The starting design is a nanobody that sits against a mostly helical patch of a DUF559 domain-containing protein from Cytophagales, using all three CDRs and part of its framework. The structures and binding outcomes here are all computed, with no measured affinities behind them.

Target: MPHQEYAKRMELQSTEESMRLYFALKERGVPAKLEQFDGYKHIDISVPEAKVNIEVDGIHHNRDAKQALSDLKRTYYSFLRGYLTIRIPNSLVRNDKLLDETADYLVDMLNVNRSNNFSKRRN

Starting nanobody: EVQLVESGGGLVQPGGSLRLSCAASGRTSNVRGMGWYRQAPGKGRELVAGISVSDGNTGYADSVKGRFTISRDNAKNTLYLQMNSLRPEDTAVYYCAFYVREVVGGRLPFYEYWGQGTLVTVSS

Folding the sequences together gives this model.
Amino acid sequence: MPHQEYAKRMELQSTEESMRLYFALKERGVPAKLEQFDGYKHIDISVPEAKVNIEVDGIHHNRDAKQALSDLKRTYYSFLRGYLTIRIPNSLVRNDKLLDETADYLVDMLNVNRSNNFSKRRN
Amino acid sequence: EVQLVESGGGLVQPGGSLRLSCAASGRTSNVRGMGWYRQAPGKGRELVAGISVSDGNTGYADSVKGRFTISRDNAKNTLYLQMNSLRPEDTAVYYCAFYVREVVGGRLPFYEYWGQGTLVTVSS
Repeated sequence: MPHQEYAKRMELQSTEESMRLYFALKERGVPAKLEQFDGYKHIDISVPEAKVNIEVDGIHHNRDAKQALSDLKRTYYSFLRGYLTIRIPNSLVRNDKLLDETADYLVDMLNVNRSNNFSKRRN
Repeated sequence: EVQLVESGGGLVQPGGSLRLSCAASGRTSNVRGMGWYRQAPGKGRELVAGISVSDGNTGYADSVKGRFTISRDNAKNTLYLQMNSLRPEDTAVYYCAFYVREVVGGRLPFYEYWGQGTLVTVSS
């Protein structure tokens, strides 16, 4: 049972680090939302004003081909609704300096995409 | 350092309501966000709801949207979870978590503090 306990702890750690990114974005004024939880794998972060979804990938992400296909389908259907999906590996969130740098780059990306959406709406 | 104590759990019939509280003590000046997690027997811990300190924005797991409400009392450093229309599948130990920035060696890392949990049982 030790391996199952380690896997459960790593999944909880992934969820916790997803929340770290969410709050790092919030403290930068990003109107981020927690859109969906699947319990133990990852948290969906949405920024509807910018039409961007941000997903934080856990340590076991993409080890299962069925899981990988499911993730692609989610990205595809979000894309059909006009959303871009940005995937952030957990390693960028675990280190506090890397978390802050990641959040800074994400803010820039969100601002650019938000500006593009306003231009489309006006036309 | 932040110490968290959850309360308000108990036995309730399906369709009933409970209100969970999480009292925080210690250094709470740099709290950035708070959340409720739950862990059912034999399952992993899952995020139920979160709230941002900066703007009060909230988020919920799909399984609880419309039934649960997260809120906080800034003056008392207390986090709440109002749980309505409870179902047997909501049975779990509920944990609160605070997300805090603390200065360590000129850096401002994130720390996550956890309570000990409070048991909620939904059974007829």

Numbering is sequential along each chain, not by an antibody scheme. The binder's CDR3 residues Tyr99 and Phe110 lie against target Phe23, while framework Leu47 and Ala61 meet the target loop at Phe37. Salt bridges link binder Arg32 to target Glu27, binder Asp55 to target Lys26, and binder Arg101 to target Glu27 and Asp100. Each step edits the best design so far, the incumbent, and is compared with it.

## Step 1: positions 33 and 99

Changing glycine 33 to leucine and tyrosine 99 to arginine ranks far worse. In the incumbent, Gly33 in CDR1 grazes target Phe23, and Tyr99 rests on target Met19 and Phe23. The variant has no reliable pose, so its contacts are unknown. Added bulk at 33 or a charge against that hydrophobic surface could be responsible.

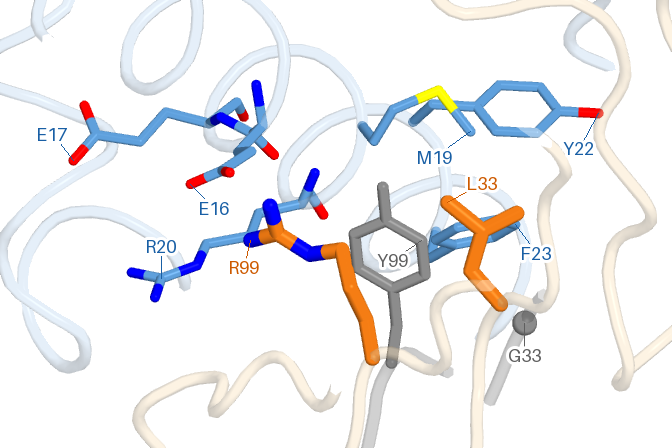
Leu33 and Arg99 overlaid on the earlier pose near target Met19 and Phe23, with old side chains gray, new ones orange and target residues blue. Throughout, dashed lines are the polar contacts of just the one model drawn; the discussion ignores those that don't recur across predictions.

## Step 2: positions 33 and 109

With glycine 33 to methionine and proline 109 to serine, the design comes out far behind in the prediction. No convincing complex forms. Methionine may crowd target Phe23, while serine gives up the rigid CDR3 ring that lies against target Asp96.

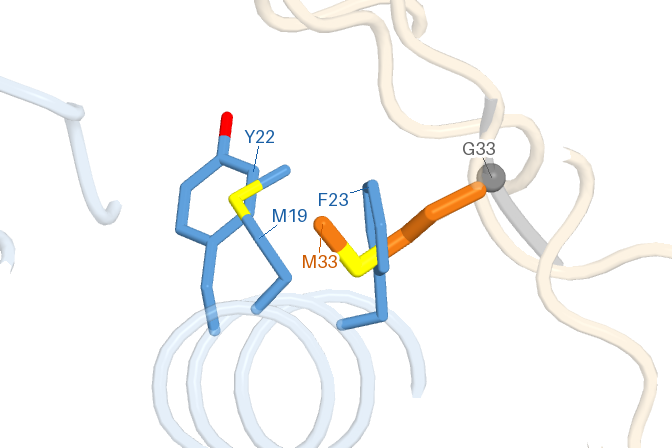
The glycine 33 to methionine edit, overlaid on the earlier pose beside target Met19, Tyr22 and Phe23.

## Step 3: position 110

Phenylalanine 110 to leucine ranks far better. The original CDR3 ring contacts target Arg20, Phe23 and Leu99, and its backbone hydrogen-bonds to target Asp96. Leucine keeps the Arg20 and Leu99 packing, lets go of Phe23, and makes its backbone hydrogen bond to Arg20 instead.

The framework gains contacts too. Binder Glu46 meets target Tyr40, and backbone hydrogen bonds join binder Leu47 to target Gly39 and binder Asp62 to target Phe37. A smaller side chain that is still hydrophobic plausibly lets the whole nanobody settle more comfortably. This variant becomes the incumbent.

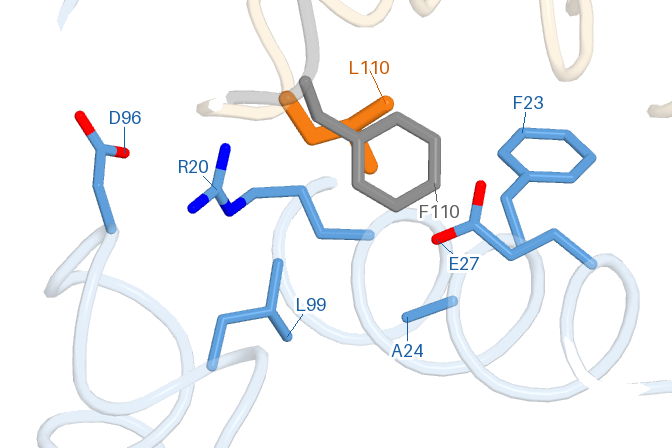
Phenylalanine 110 to leucine among target Arg20, Phe23, Asp96 and Leu99.

## Step 4: positions 51 and 52

Isoleucine 51 to valine plus serine 52 to aspartate is predicted to impair binding severely. In the incumbent's CDR2, Ile51 only brushes target Phe23, while Ser52 sits against target Phe23 and Lys26. The variant cannot be placed with confidence. Aspartate might pair with the lysine, but burying its charge beside an aromatic ring could be costly, and the valine may also contribute.

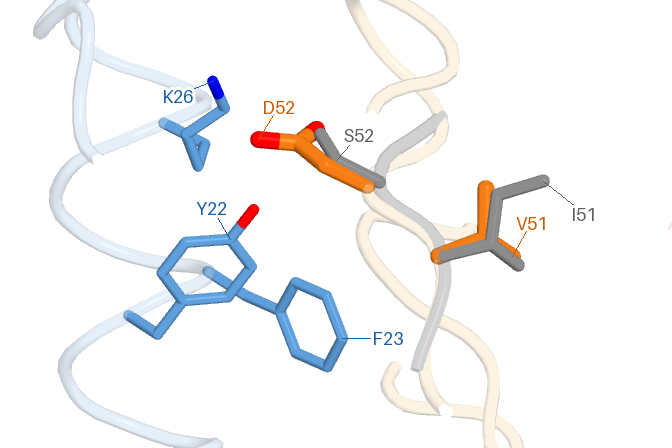
Val51 and Asp52 superimposed on the earlier pose near target Tyr22, Phe23 and Lys26.

## Step 5: position 32

Arginine 32 to lysine ranks much lower. Arg32 in CDR1 forms a salt bridge with target Glu27, and although lysine keeps the charge, no dependable pose remains. The interaction may need arginine's longer reach and its flat guanidinium group, which can donate paired hydrogen bonds.

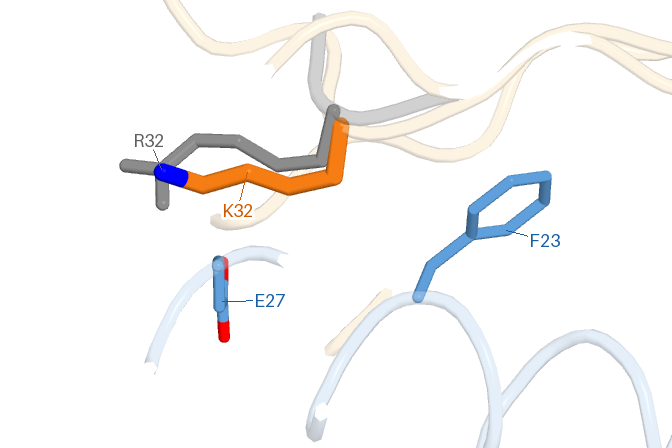
Arginine 32 to lysine, laid onto the earlier pose with target Phe23 and Glu27.

## Step 6: positions 99 and 109

Tyrosine 99 to glutamine with proline 109 to leucine falls well behind in the prediction. The incumbent's Tyr99 covers target Met19, Arg20 and Phe23, and Pro109 touches target Asp96. The variant's placement is uncertain. Glutamine offers less hydrophobic surface and leucine frees the loop backbone, so either could be at fault.

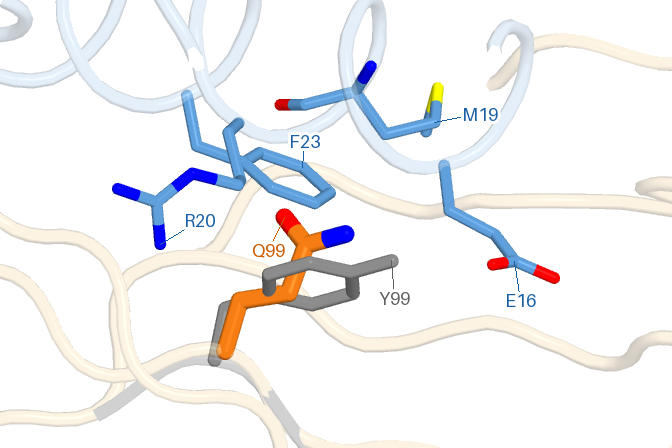
Tyrosine 99 to glutamine, overlaid on the earlier pose by target Met19, Arg20 and Phe23.

## Step 7: positions 99 and 101

The pairing of tyrosine 99 to lysine and arginine 101 to isoleucine ranks far lower. It yields no trustworthy complex. Lysine would bring a positive charge near target Arg20. Isoleucine would remove the like-charge encounter between binder Arg101 and target Arg28, but it cannot replace the salt bridges to target Glu27 and Asp100.

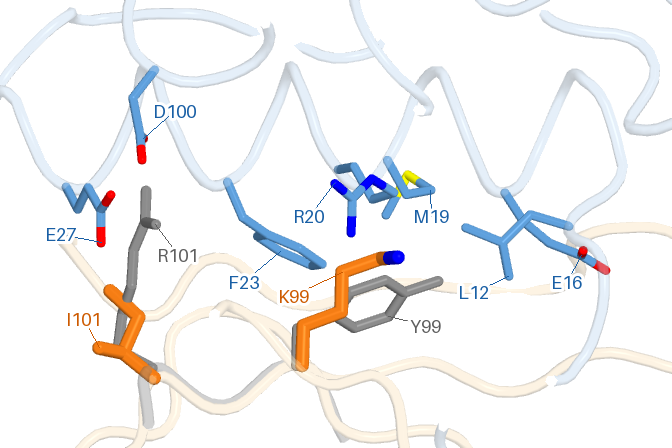
Lys99 and Ile101 laid onto the earlier pose with target Arg20, Phe23, Glu27 and Asp100.

## Step 8: position 55

Aspartate 55 to arginine is predicted to impair binding sharply. Asp55 in CDR2 pairs with target Lys26, and the variant finds no clear seat on the target. The likely reason is that the edit removes a salt bridge and sets one positive charge against another.

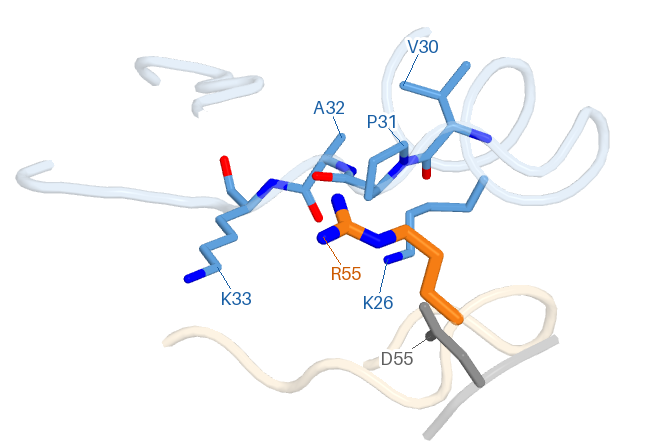
Aspartate 55 to arginine, superimposed on the earlier pose near target Lys26 and Lys33.

## Step 9: positions 55 and 111

Combining aspartate 55 to tyrosine with tyrosine 111 to phenylalanine ranks much worse. The binding arrangement is unresolved. Tyr111 in CDR3 makes only slight contact with target Asp96, so losing the salt bridge to target Lys26 is the more natural suspect, as in step 8, though the edits are not separated.

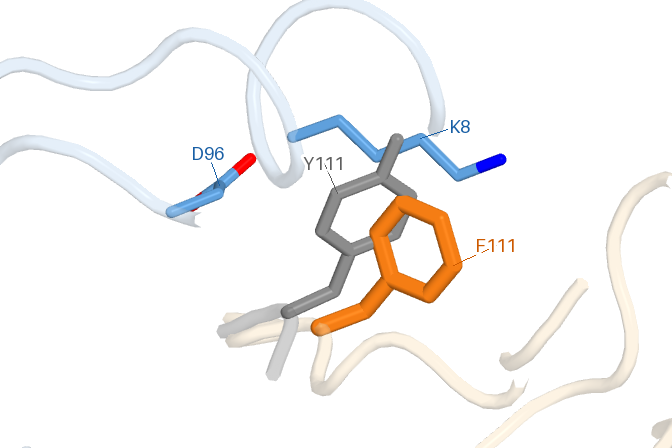
Tyrosine 111 to phenylalanine, overlaid on the earlier pose with target Lys8 and Asp96.

## Step 10: positions 54 and 99

Serine 54 to lysine together with tyrosine 99 to threonine comes out far behind in the prediction. In the incumbent, Ser54 in CDR2 hydrogen-bonds to the backbone of target Lys26. The variant has no credible pose. Lysine would add positive charge beside that residue, and threonine is probably too short to span target Met19, Arg20 and Phe23.

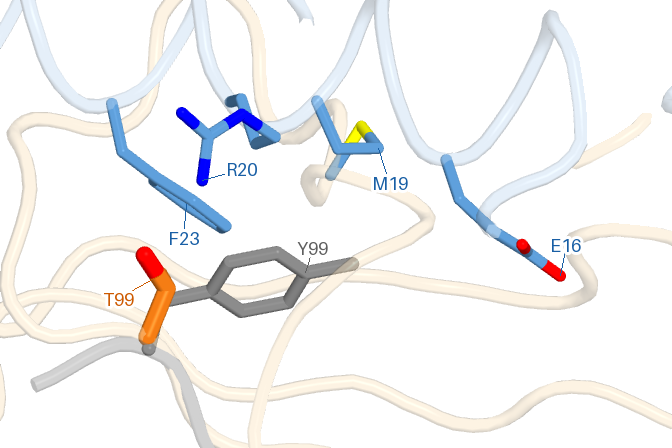
Tyrosine 99 to threonine, laid onto the earlier pose beside target Met19, Arg20 and Phe23.

## Step 11: positions 51 and 111

A variant with isoleucine 51 to methionine and tyrosine 111 to glutamate ranks far lower. The original residues only skim target Phe23 and Asp96, respectively, so their contacts do little to explain why the pose becomes unreliable. Glutamate might repel Asp96, or methionine might disturb the base of CDR2.

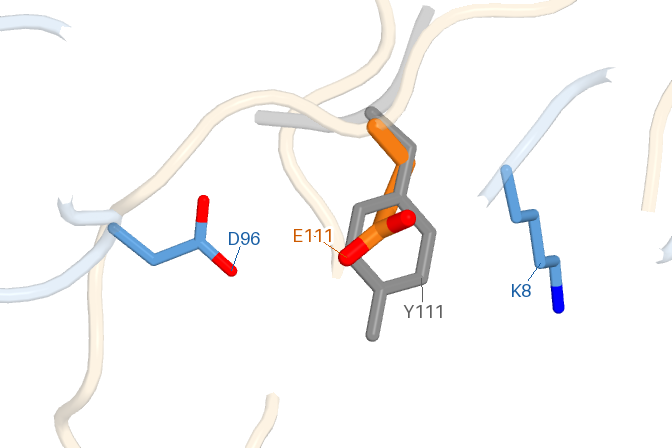
Tyrosine 111 to glutamate, superimposed on the earlier pose near target Lys8 and Asp96.

## Step 12: positions 57 and 99

Asparagine 57 to isoleucine with tyrosine 99 to leucine is predicted to impair binding greatly. Asn57 in CDR2 lightly touches target Tyr22, Lys26 and Ala32, and the variant gives no firm placement. If position 99 is responsible, hydrophobicity alone does not replace the broad ring, but isoleucine could also be a poor match at 57.

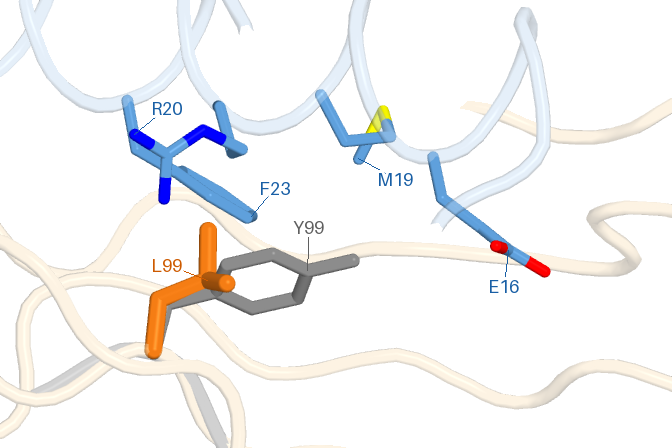
Tyrosine 99 to leucine, overlaid on the earlier pose by target Met19, Arg20 and Phe23.

## Step 13: position 33

Glycine 33 to glutamine ranks far worse. The modelled complex is too uncertain to give new contacts. Because the edit comes alone, it shows that this position matters despite its faint contact with target Phe23, perhaps because there is no room for a side chain.

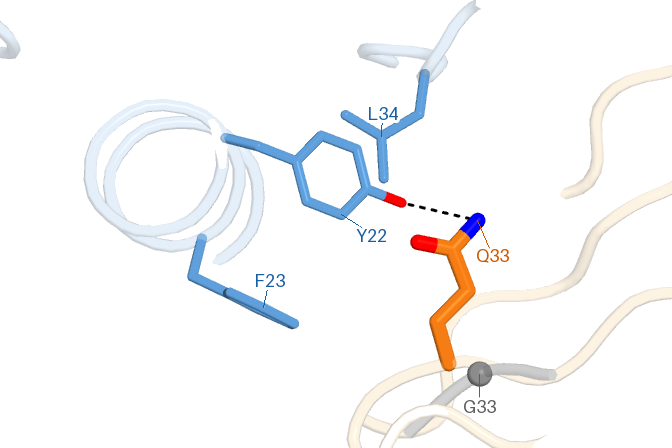
Glycine 33 to glutamine with target Tyr22, Phe23 and Leu34.

## Step 14: position 33

Glycine 33 to asparagine also lands far behind in the prediction. Even this shorter side chain leaves no well-defined pose. Polar and hydrophobic replacements have now fared alike, which suggests a need for glycine's small size beside target Phe23, or for its backbone flexibility.

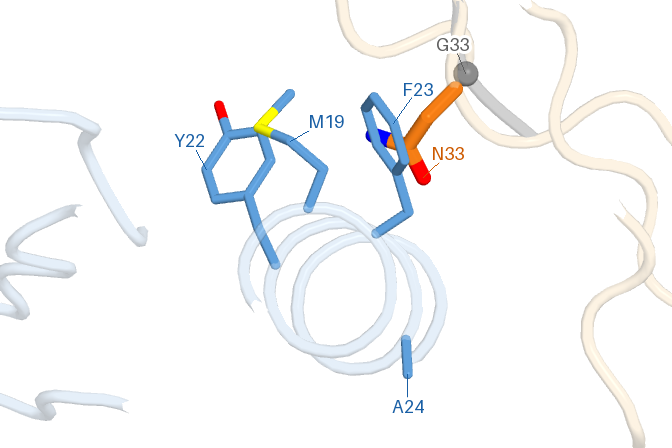
Glycine 33 to asparagine, laid onto the earlier pose near target Met19, Tyr22 and Phe23.

## Step 15: positions 57 and 111

Asparagine 57 to glutamate with tyrosine 111 to leucine ranks better. Glu57 retains the light contacts with target Tyr22, Lys26 and Ala32 and also reaches target Lys33. Leu111 gives up the slight contact with target Asp96 and has no consistent partner, while binder Ser54 loses its hydrogen bond to the Lys26 backbone.

A negative charge near those lysines may help, but Glu57 shows no salt bridge. The contacts do not clearly explain the gain, and neither edit can take the credit alone. Both are carried forward.

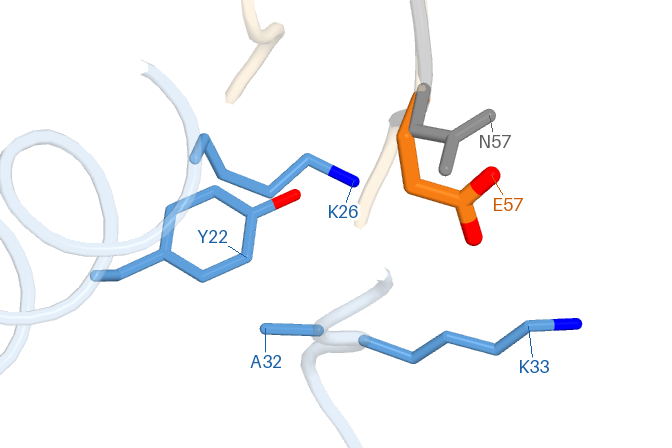
Asparagine 57 to glutamate beside target Tyr22, Lys26, Ala32 and Lys33.

## What the target wants

The best design carries Glu57, Leu110 and Leu111. It ranks far better than the start, and its predicted interface is moderately confident.

Final nanobody: EVQLVESGGGLVQPGGSLRLSCAASGRTSNVRGMGWYRQAPGKGRELVAGISVSDGETGYADSVKGRFTISRDNAKNTLYLQMNSLRPEDTAVYYCAFYVREVVGGRLPLLEYWGQGTLVTVSS

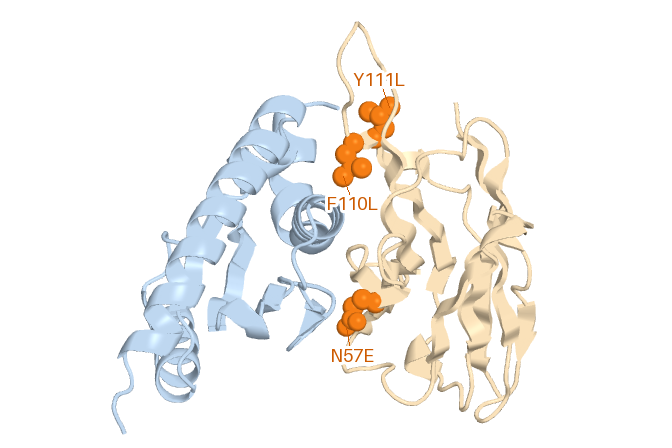
The whole final complex, with the target pale blue, the binder pale orange and the side chains that differ from the start as orange spheres.

At the center, the predictions favor keeping binder Tyr99 across target Met19, Arg20 and Phe23, although every replacement there came with a second edit. The same caveat applies to Ser52, Arg101 and Pro109. Single edits give firmer support for glycine at 33 and for leucine over phenylalanine at 110, against target Leu99.

Around that center, the predictions favor matching charges: binder Arg32 and Arg101 facing target Glu27, with Arg101 also reaching Asp100, and binder Asp55, perhaps helped by Glu57, facing target Lys26. The final model also pairs binder Arg45 with target Glu16 and binder Glu112 with target Arg20. Framework Leu47 and Ala61 cover target Phe37, though none of these four binder positions is tested.

The predictions argue against adding bulk at 33, putting a positive charge at 55, or assuming that lysine can stand in for Arg32.